Target, the sulfur carrier protein ThiS from Rhodospirillales: MMINVNGKDRQPGDYALTSIMAADGIDPQARGIAVALNGTVLPRARWADTVLSPGDKVEIVKVLQGG

Starting antibody Fv: VH: QVQLVQSGAEVKKPGASVKVSCKASGYTFTDYVINWVRQATGQGLEWMGWIDPDDGYTGYAQKFQGRVTMTRNTSISTAYMELSSLRSEDTAVYYCARLLGGFGGDPGGYWGQGTTVTVSS VL: QSVLTQPPSVSAAPGQKVTISCSGSSSITGYNRFSWYQQLPGTAPKLLIYDNNKRPSGIPDRFSGSKSGTSATLGITGLQTGDEADYYCGTGDSSQFLAYVFGGGTKLTVL

The predicted pose of the binder on its target:
């Protein structure tokens, strides 16, 4: 029942991507964020509808520059 | 029904820039990432980067960082790739693609027809 | 030279089976998800296999994929002359955030 988020294995209580982002202190509505699911960029339009499965690997990249 | 139609062939001199367009149809343009991939004659596929058309966010392969710019115009469902400071080694066919978009059951795998860019002095 | 290694060429007679390997280090293959692409002469690539072993609609089941460790394998049975093409593996590059990488390609000749 494990997923990997930014290189760390977890057993989340909620497999919704936006819940996982919120648990890591990442606002799903913030700008400057990109997500890969299993090595493929997950477009922002698909975030709210994405539920992870065991064995999934997610990378969440936060861009800190102004522009 | 999904189609990606690219702009026509280009001939450029070293030091110039090229901008290739990729017009999407048959799907909601802002729901899927567009990747750009190139292939020199007789060579393999080389990934260049991606753009998310919803927010305009991009990621570029390290090799092209600083020379490539990917943009889009959502009102006409078109993605663009611009490569600057062209060299003879940039001679290639350039593809736009929905490489993999299998979120929600559509695996992707839609490619444009390719745009030949020739860089010669 | 690609970080995903494929044999440069393979050949077999019509009706035979062939396999094409694709390998990389654990530092680049960590997503555990390989895709395979077919490129017929003069055409854009076509997706054959995604998620290691799944076929898009319209790809016949004589094309198969598998994964073991950091390596992936494309299998083609019942070879036809129309299968003569270049074949590429691809995966997200787990050593670089949000990057993708293709294997170097394998030319299949059907003799």
């Amino acid at each position: 029942m494990m997923i990997n988020v930014n290189g760390k294995d977890r057993q989340p209580g909620d497999y919704a991507l936006t819940s996982i982002m919120a648990a890591d202190g990442i606002d799903p509505q913030a700008r400057g964020i990109a997500v890969a699911l299993n090595g493929t960029v997950l477009p922002r339009a698909r975030w709210a509808d994405t539920v992870l499965s065991p064995g999934d690997k997610v990378e969440i990249v936060k861009v800190l520059q102004g522009g | 029904q999904v189609q990606l139609v690219q702009s026509g062939a280009e001939v450029k001199k070293p030091g110039a820039s090229v901008k290739v367009s990729c017009k999407a149809s048959g799907y909601t343009f802002t729901d899927y990432v567009i990747n750009w991939v190139r292939q020199a004659t007789g060579q393999g596929l080389e990934w260049m980067g991606w753009i998310d058309p919803d927010d305009g966010y991009t990621g570029y392969a390290q090799k092209f960082q600083g020379r490539v710019t990917m943009t889009r115009n959502t009102s006409i469902s078109t993605a663009y790739m611009e490569l600057s400071s062209l060299r003879s080694e940039d001679t290639a066919v350039y593809y736009c693609a929905r490489l993999l978009g299998g979120f929600g059951g559509d695996p992707g795998g839609y490619w444009g027809q390719g745009t030949t860019v020739t860089v010669s002095s | 030279q690609s970080v995903l290694t494929q044999p440069p060429s393979v050949s077999a007679a019509p009706g035979q089976k062939v396999t094409i390997s694709c390998s990389g280090s654990s530092s680049i293959t960590g997503y555990n998800r390989f895709s395979w692409y077919q490129q017929l002469p003069g055409t854009a690539p076509k997706l054959l296999i995604y998620d290691n072993n799944k076929r898009p609609s319209g790809i016949p089941d004589r094309f198969s994929g598998s994964k073991s460790g950091t390596s992936a394998t494309l299998g083609i049975t019942g070879l036809q002359t129309g299968d003569e093409a270049d074949y590429y593996c691809g995966t997200g590059d787990s050593s670089q955030f949000l990057a993708y990488v293709f294997g170097g390609g394998t030319k299949l000749t059907v003799l």

The heavy chain (HC) covers the target's V41–P43 loop, the helical R44 and R46, and a patch around A34 and V63. The light chain (LC) meets the N38–G39 turn and strand residues including A36, K57, E59 and V61. Binder residues carry HC or LC, unprefixed residues are the target's, and numbering is sequential along each chain. All structures and binding outcomes here are computed rather than measured. Each design is compared with its parent, the best sequence up to that point.

The first design combines HC Y32D and LC R33G, replacing a tyrosine that hydrogen-bonds to R46 and an arginine that rests against N38. Predicted binding improves, and both mutations carry forward. The new residues only graze P43 and N38, while HC L100 gains T40 and LC Y31 moves from N38 and G39 toward N4 and D56. The benefit may come from neighbours resettling, though neither mutation is isolated.

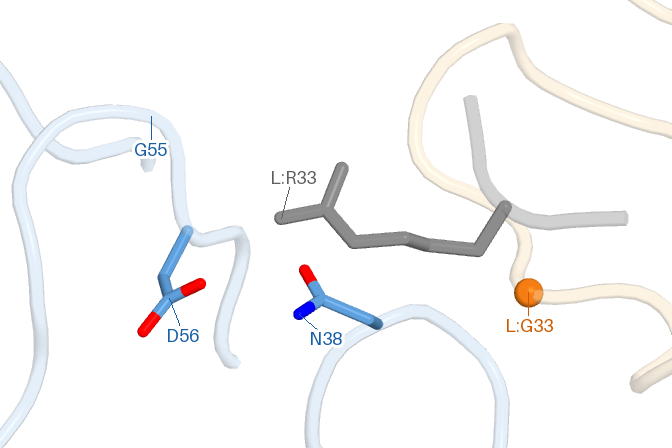
LC R33G near N38, G55 and D56, with the old side chain gray, the new residue orange and the target blue. Throughout, dashed lines are the polar contacts of just the one model drawn; only those that persist from model to model count as bonds in the text.

HC Y57L replaces a CDR-H2 tyrosine that lies against G32 and hydrogen-bonds to its backbone. The modelled strength of binding grows, making this the parent. Leucine reaches A34, V63 and Q65, suggesting that a compact aliphatic group suits this largely nonpolar patch.

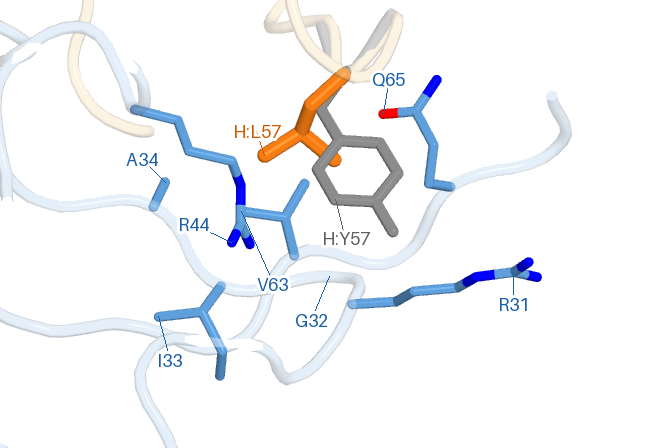
HC Y57L beside G32, A34, V63 and Q65.

HC F103Y and LC S94H alter a phenylalanine touching L37, L42, P43 and R46, and a serine hydrogen-bonded to E59. The pair seems to hurt predicted binding and is dropped. Histidine keeps the E59 bond, but tyrosine loses L37 and P43, and HC V33 leaves V41. Reduced hydrophobic packing is a plausible cause.

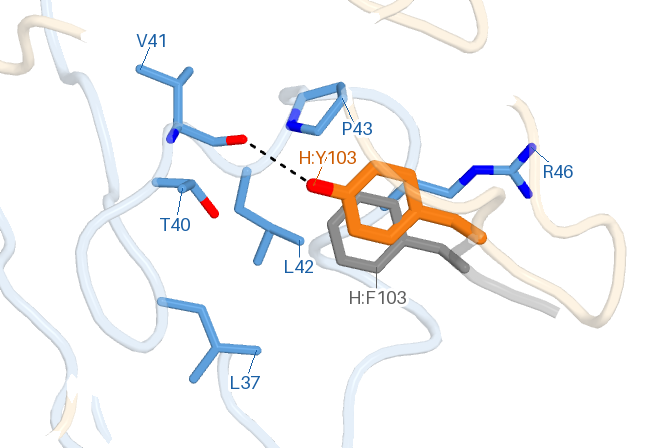
HC F103Y among L37, L42, P43 and R46.

LC G33H puts a side chain on a CDR-L1 glycine that only brushes N38. The computed verdict is a gain, and the mutation is kept. Histidine lies against N38 and their backbones form a hydrogen bond, which probably steadies the loop on the target's turn.

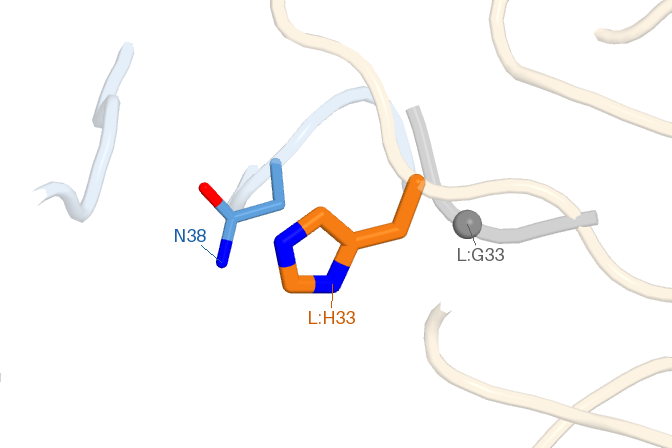
LC G33H beside N38.

HC D32Y and HC V33D change adjacent CDR-H1 residues, the first skimming P43 and the second seated on V41 and P43. Predicted binding deteriorates sharply, and the parent stays. The complex cannot be placed reliably. Since the start accommodates HC Y32, suspicion falls on the charge brought against a nonpolar surface by HC D33, but the effects are not separated.

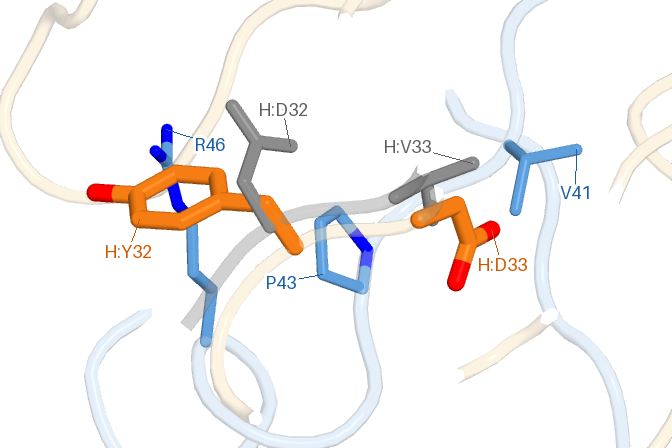
HC V33D and HC D32Y laid onto the parent's pose, near V41, P43 and R46.

HC L57W and HC G104E replace the leucine touching G32, A34, V63 and Q65, and a glycine at the fringe of R46. Expected binding strength shrinks greatly, so neither is kept. No dependable arrangement emerges to explain why. Tryptophan may crowd its patch, or glutamate may restrict CDR-H3.

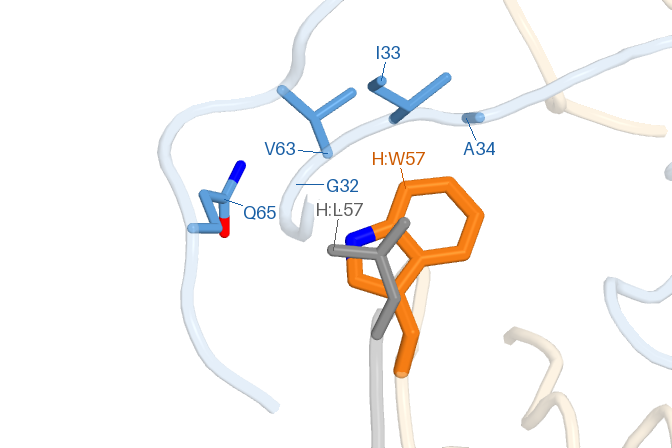
HC L57W with G32, A34, V63 and Q65.

HC F103Y now comes alone, in a parent whose phenylalanine contacts T40, L42, P43 and R46. The mutation seems to hurt modelled binding and is set aside. Tyrosine retains only R46, so its hydroxyl appears poorly suited to the hydrophobic surface at L42 and P43.

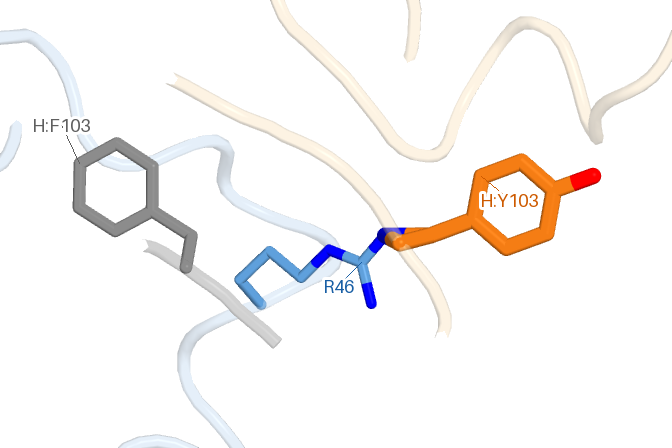
HC F103Y near R46, with the parent laid onto the new pose.

HC D55L replaces the CDR-H2 aspartate that forms a salt bridge with R44. The predicted verdict is a large loss, leaving the parent in place. Leucine touches R31 and R44 but can balance neither charge, and HC L57 slips off A34. The ion pair probably matters more than contact alone.

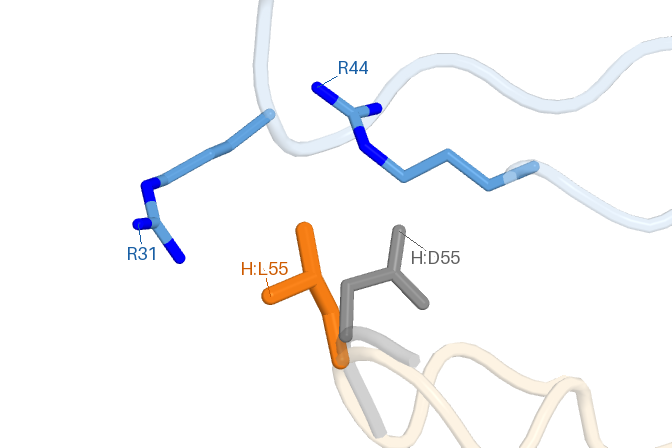
HC D55L with R31 and R44.

HC L100H and LC F97N change a leucine against T40 and a phenylalanine that scarcely reaches V61. Binding is predicted to improve, and this design becomes the parent. Histidine still meets T40, while asparagine has no lasting target contact. These contacts do not explain the gain or show which mutation supplies it.

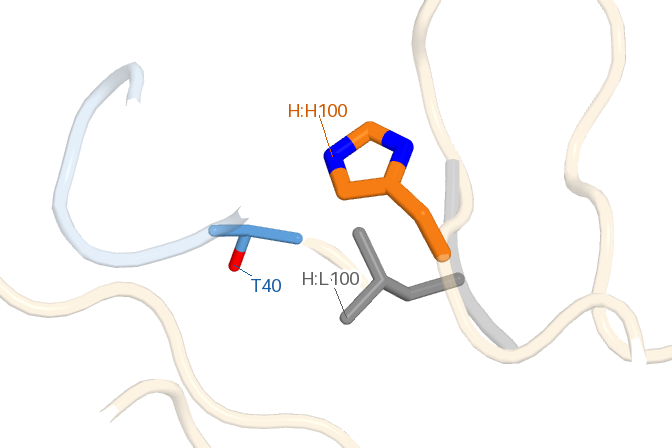
HC L100H beside T40.

HC W50L and LC Y31H replace two aromatics. The tryptophan covers A34 and V41, while the tyrosine touches N4, G55, D56 and K57 and hydrogen-bonds to D9. Computed binding strength shrinks steeply, and both are dropped. The binder shifts, putting leucine on A45 and histidine loosely by V51 and S53. HC H100 loses T40, and LC L98 loses V35 and A36. One or both original rings probably help set the orientation.

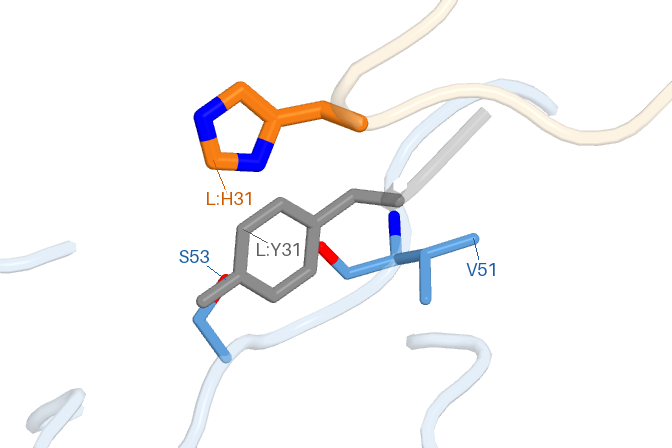
LC Y31H near V51 and S53, with the parent laid onto the new pose.

LC G92S changes a CDR-L3 glycine in faint contact with G39. It seems to hurt predicted binding badly and is not kept. Serine presses against G39, and LC H33 trades its backbone pairing with N38 for a different hydrogen bond to that residue. HC D55 also loses packing against R44. Even a small side chain may disturb the fit at this turn.

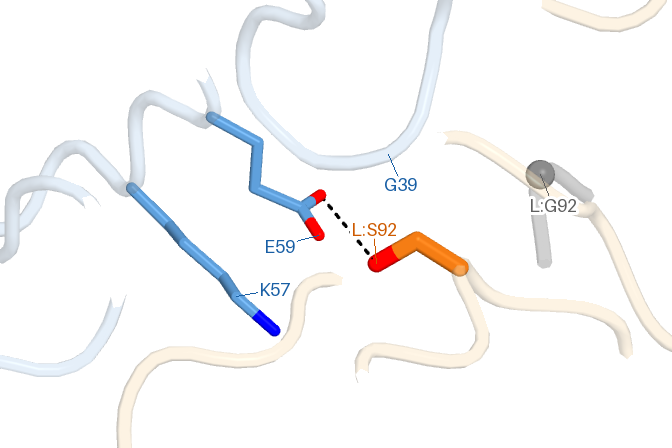
LC G92S with G39, K57 and E59.

LC G92P puts proline at the same glycine beside G39. The modelled verdict is a loss, so glycine remains. Proline also contacts G39, and the LC H33 backbone pairing again disappears, along with the LC S94 bond to E59. New contacts, including a salt bridge from HC D32 to R46, apparently fail to compensate. Both substitutions suggest limited room.

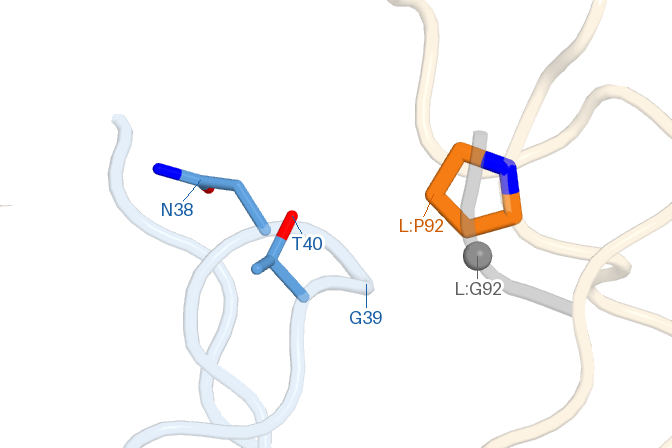
LC G92P beside N38, G39 and T40.

HC F103M and LC Y31A replace the phenylalanine on L37, L42 and P43, and the tyrosine spanning N4, D9 and G55–K57. Predicted binding persists about unchanged, and the parent is retained. Methionine holds only L42, alanine just brushes N38 and K57, and LC N32 gains a hydrogen bond to K57. That bond may offset some lost packing, and neither ring appears indispensable.

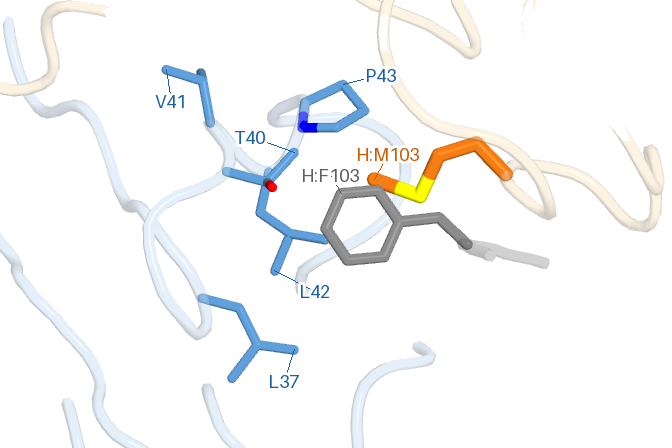
HC F103M among L37, L42 and P43.

HC D52G and HC F103K replace an aspartate hydrogen-bonded to the R44 backbone and the same phenylalanine. Modelled binding strength shrinks, and the pair is dropped. Glycine makes no consistent contact. Lysine reaches L37 and V51, hydrogen-bonds to S53 and pairs with D56, while its backbone bonds to R46. However, HC D55 and HC L57 lose packing on R44 and A34 respectively, so a loosened CDR-H2 may outweigh those additions.

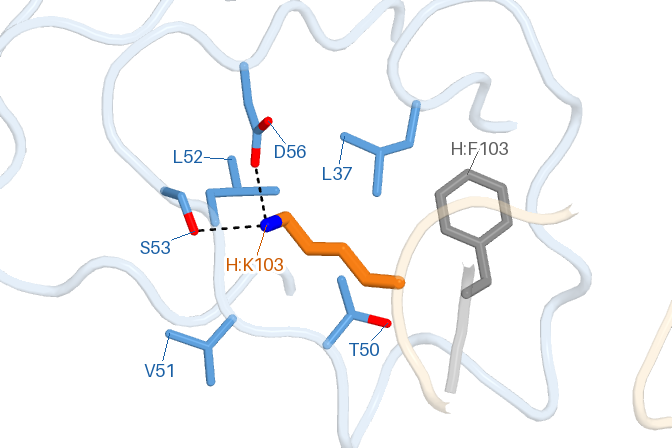
HC F103K near L37, V51, S53 and D56, with the parent laid onto the new pose.

HC D52I and HC F103M revisit the aspartate at the R44 backbone and the ring on L37, L42 and P43. The combination seems to hurt computed binding and is set aside. Isoleucine touches V41 and P43, while methionine meets L42 and R46, bonding to the latter through its backbone. CDR-H2 again loses packing at A34 and R44. With methionine tolerated in another pairing, the missing aspartate is the likelier cause.

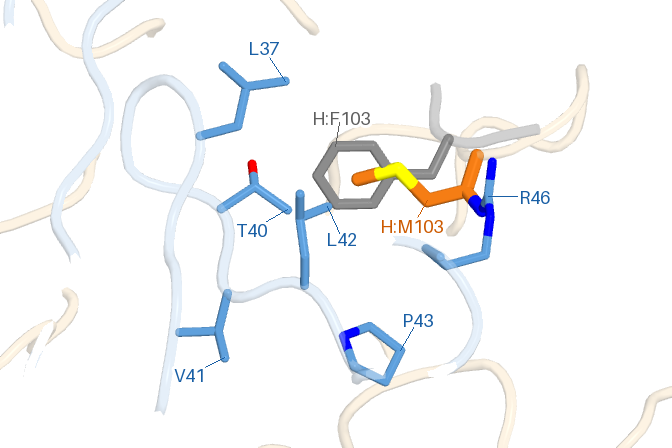
HC F103M with L37, L42, P43 and R46.

HC V33K changes the valine resting on P43. The predicted verdict is a large loss, and valine stays. No trustworthy binding geometry results. With the earlier aspartate design, this suggests that the position accepts neither charge.

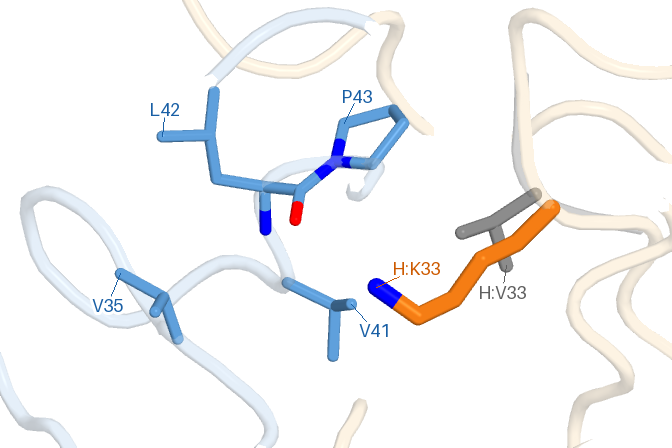
HC V33K laid onto the parent's pose, near V35, V41, L42 and P43.

HC D52Q and LC D93Y replace the aspartate bonded to the R44 backbone and another that grazes G39. Binding is expected to deteriorate, so the parent stands. Glutamine keeps the backbone bond and adds P43, tyrosine finds no stable partner, and HC D55 loses packing on R44. That loss accompanies every HC D52 replacement, hinting that aspartate positions the loop, although none is tested alone.

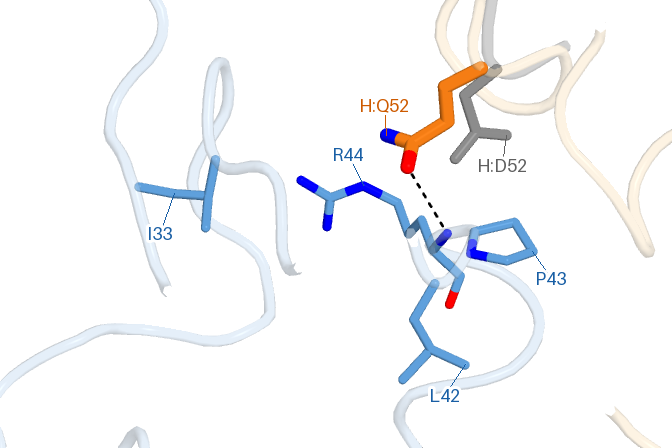
HC D52Q with I33, L42, P43 and R44.

The best design carries HC Y32D, HC Y57L, HC L100H, LC R33H and LC F97N, and its predicted binding is far better than the start's, with a confidently modelled interface: VH: QVQLVQSGAEVKKPGASVKVSCKASGYTFTDDVINWVRQATGQGLEWMGWIDPDDGLTGYAQKFQGRVTMTRNTSISTAYMELSSLRSEDTAVYYCARLHGGFGGDPGGYWGQGTTVTVSS VL: QSVLTQPPSVSAAPGQKVTISCSGSSSITGYNHFSWYQQLPGTAPKLLIYDNNKRPSGIPDRFSGSKSGTSATLGITGLQTGDEADYYCGTGDSSQNLAYVFGGGTKLTVL

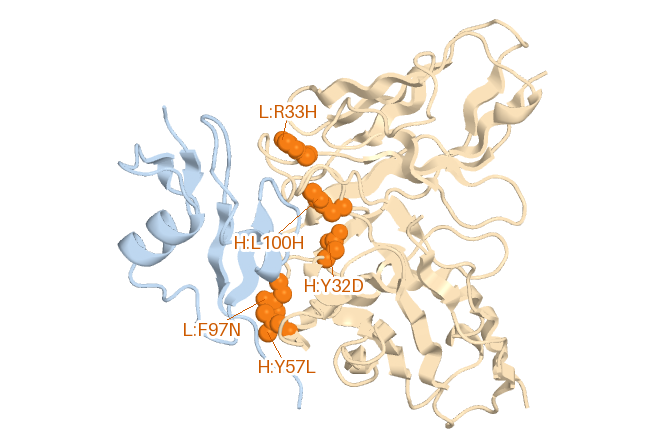
The whole complex, with the target pale blue, the binder pale orange and side chains that differ from the start as orange spheres.

Against ThiS, the predictions favor a nonpolar centre: HC V33 on P43, HC W50 on A34 and V41, and LC L98 across A34–A36, V41 and V61. Leucine is preferred to tyrosine at HC 57. At HC 103, phenylalanine is preferred to tyrosine, with methionine a possible alternative. Around this centre, they favor aspartates at HC 52 and HC 55 for the backbone and charge of R44, histidine at LC 33 against N38, and glycine at LC 92 to leave room at G39. LC Y31 may be replaceable despite its broad contacts, and LC 97 seems to need no ring.

The changes to avoid are charge at HC 33, loss of the HC D55 salt bridge and added bulk at LC 92. Paired mutations also caution against enlarging HC L57, shrinking HC W50 or replacing HC D52.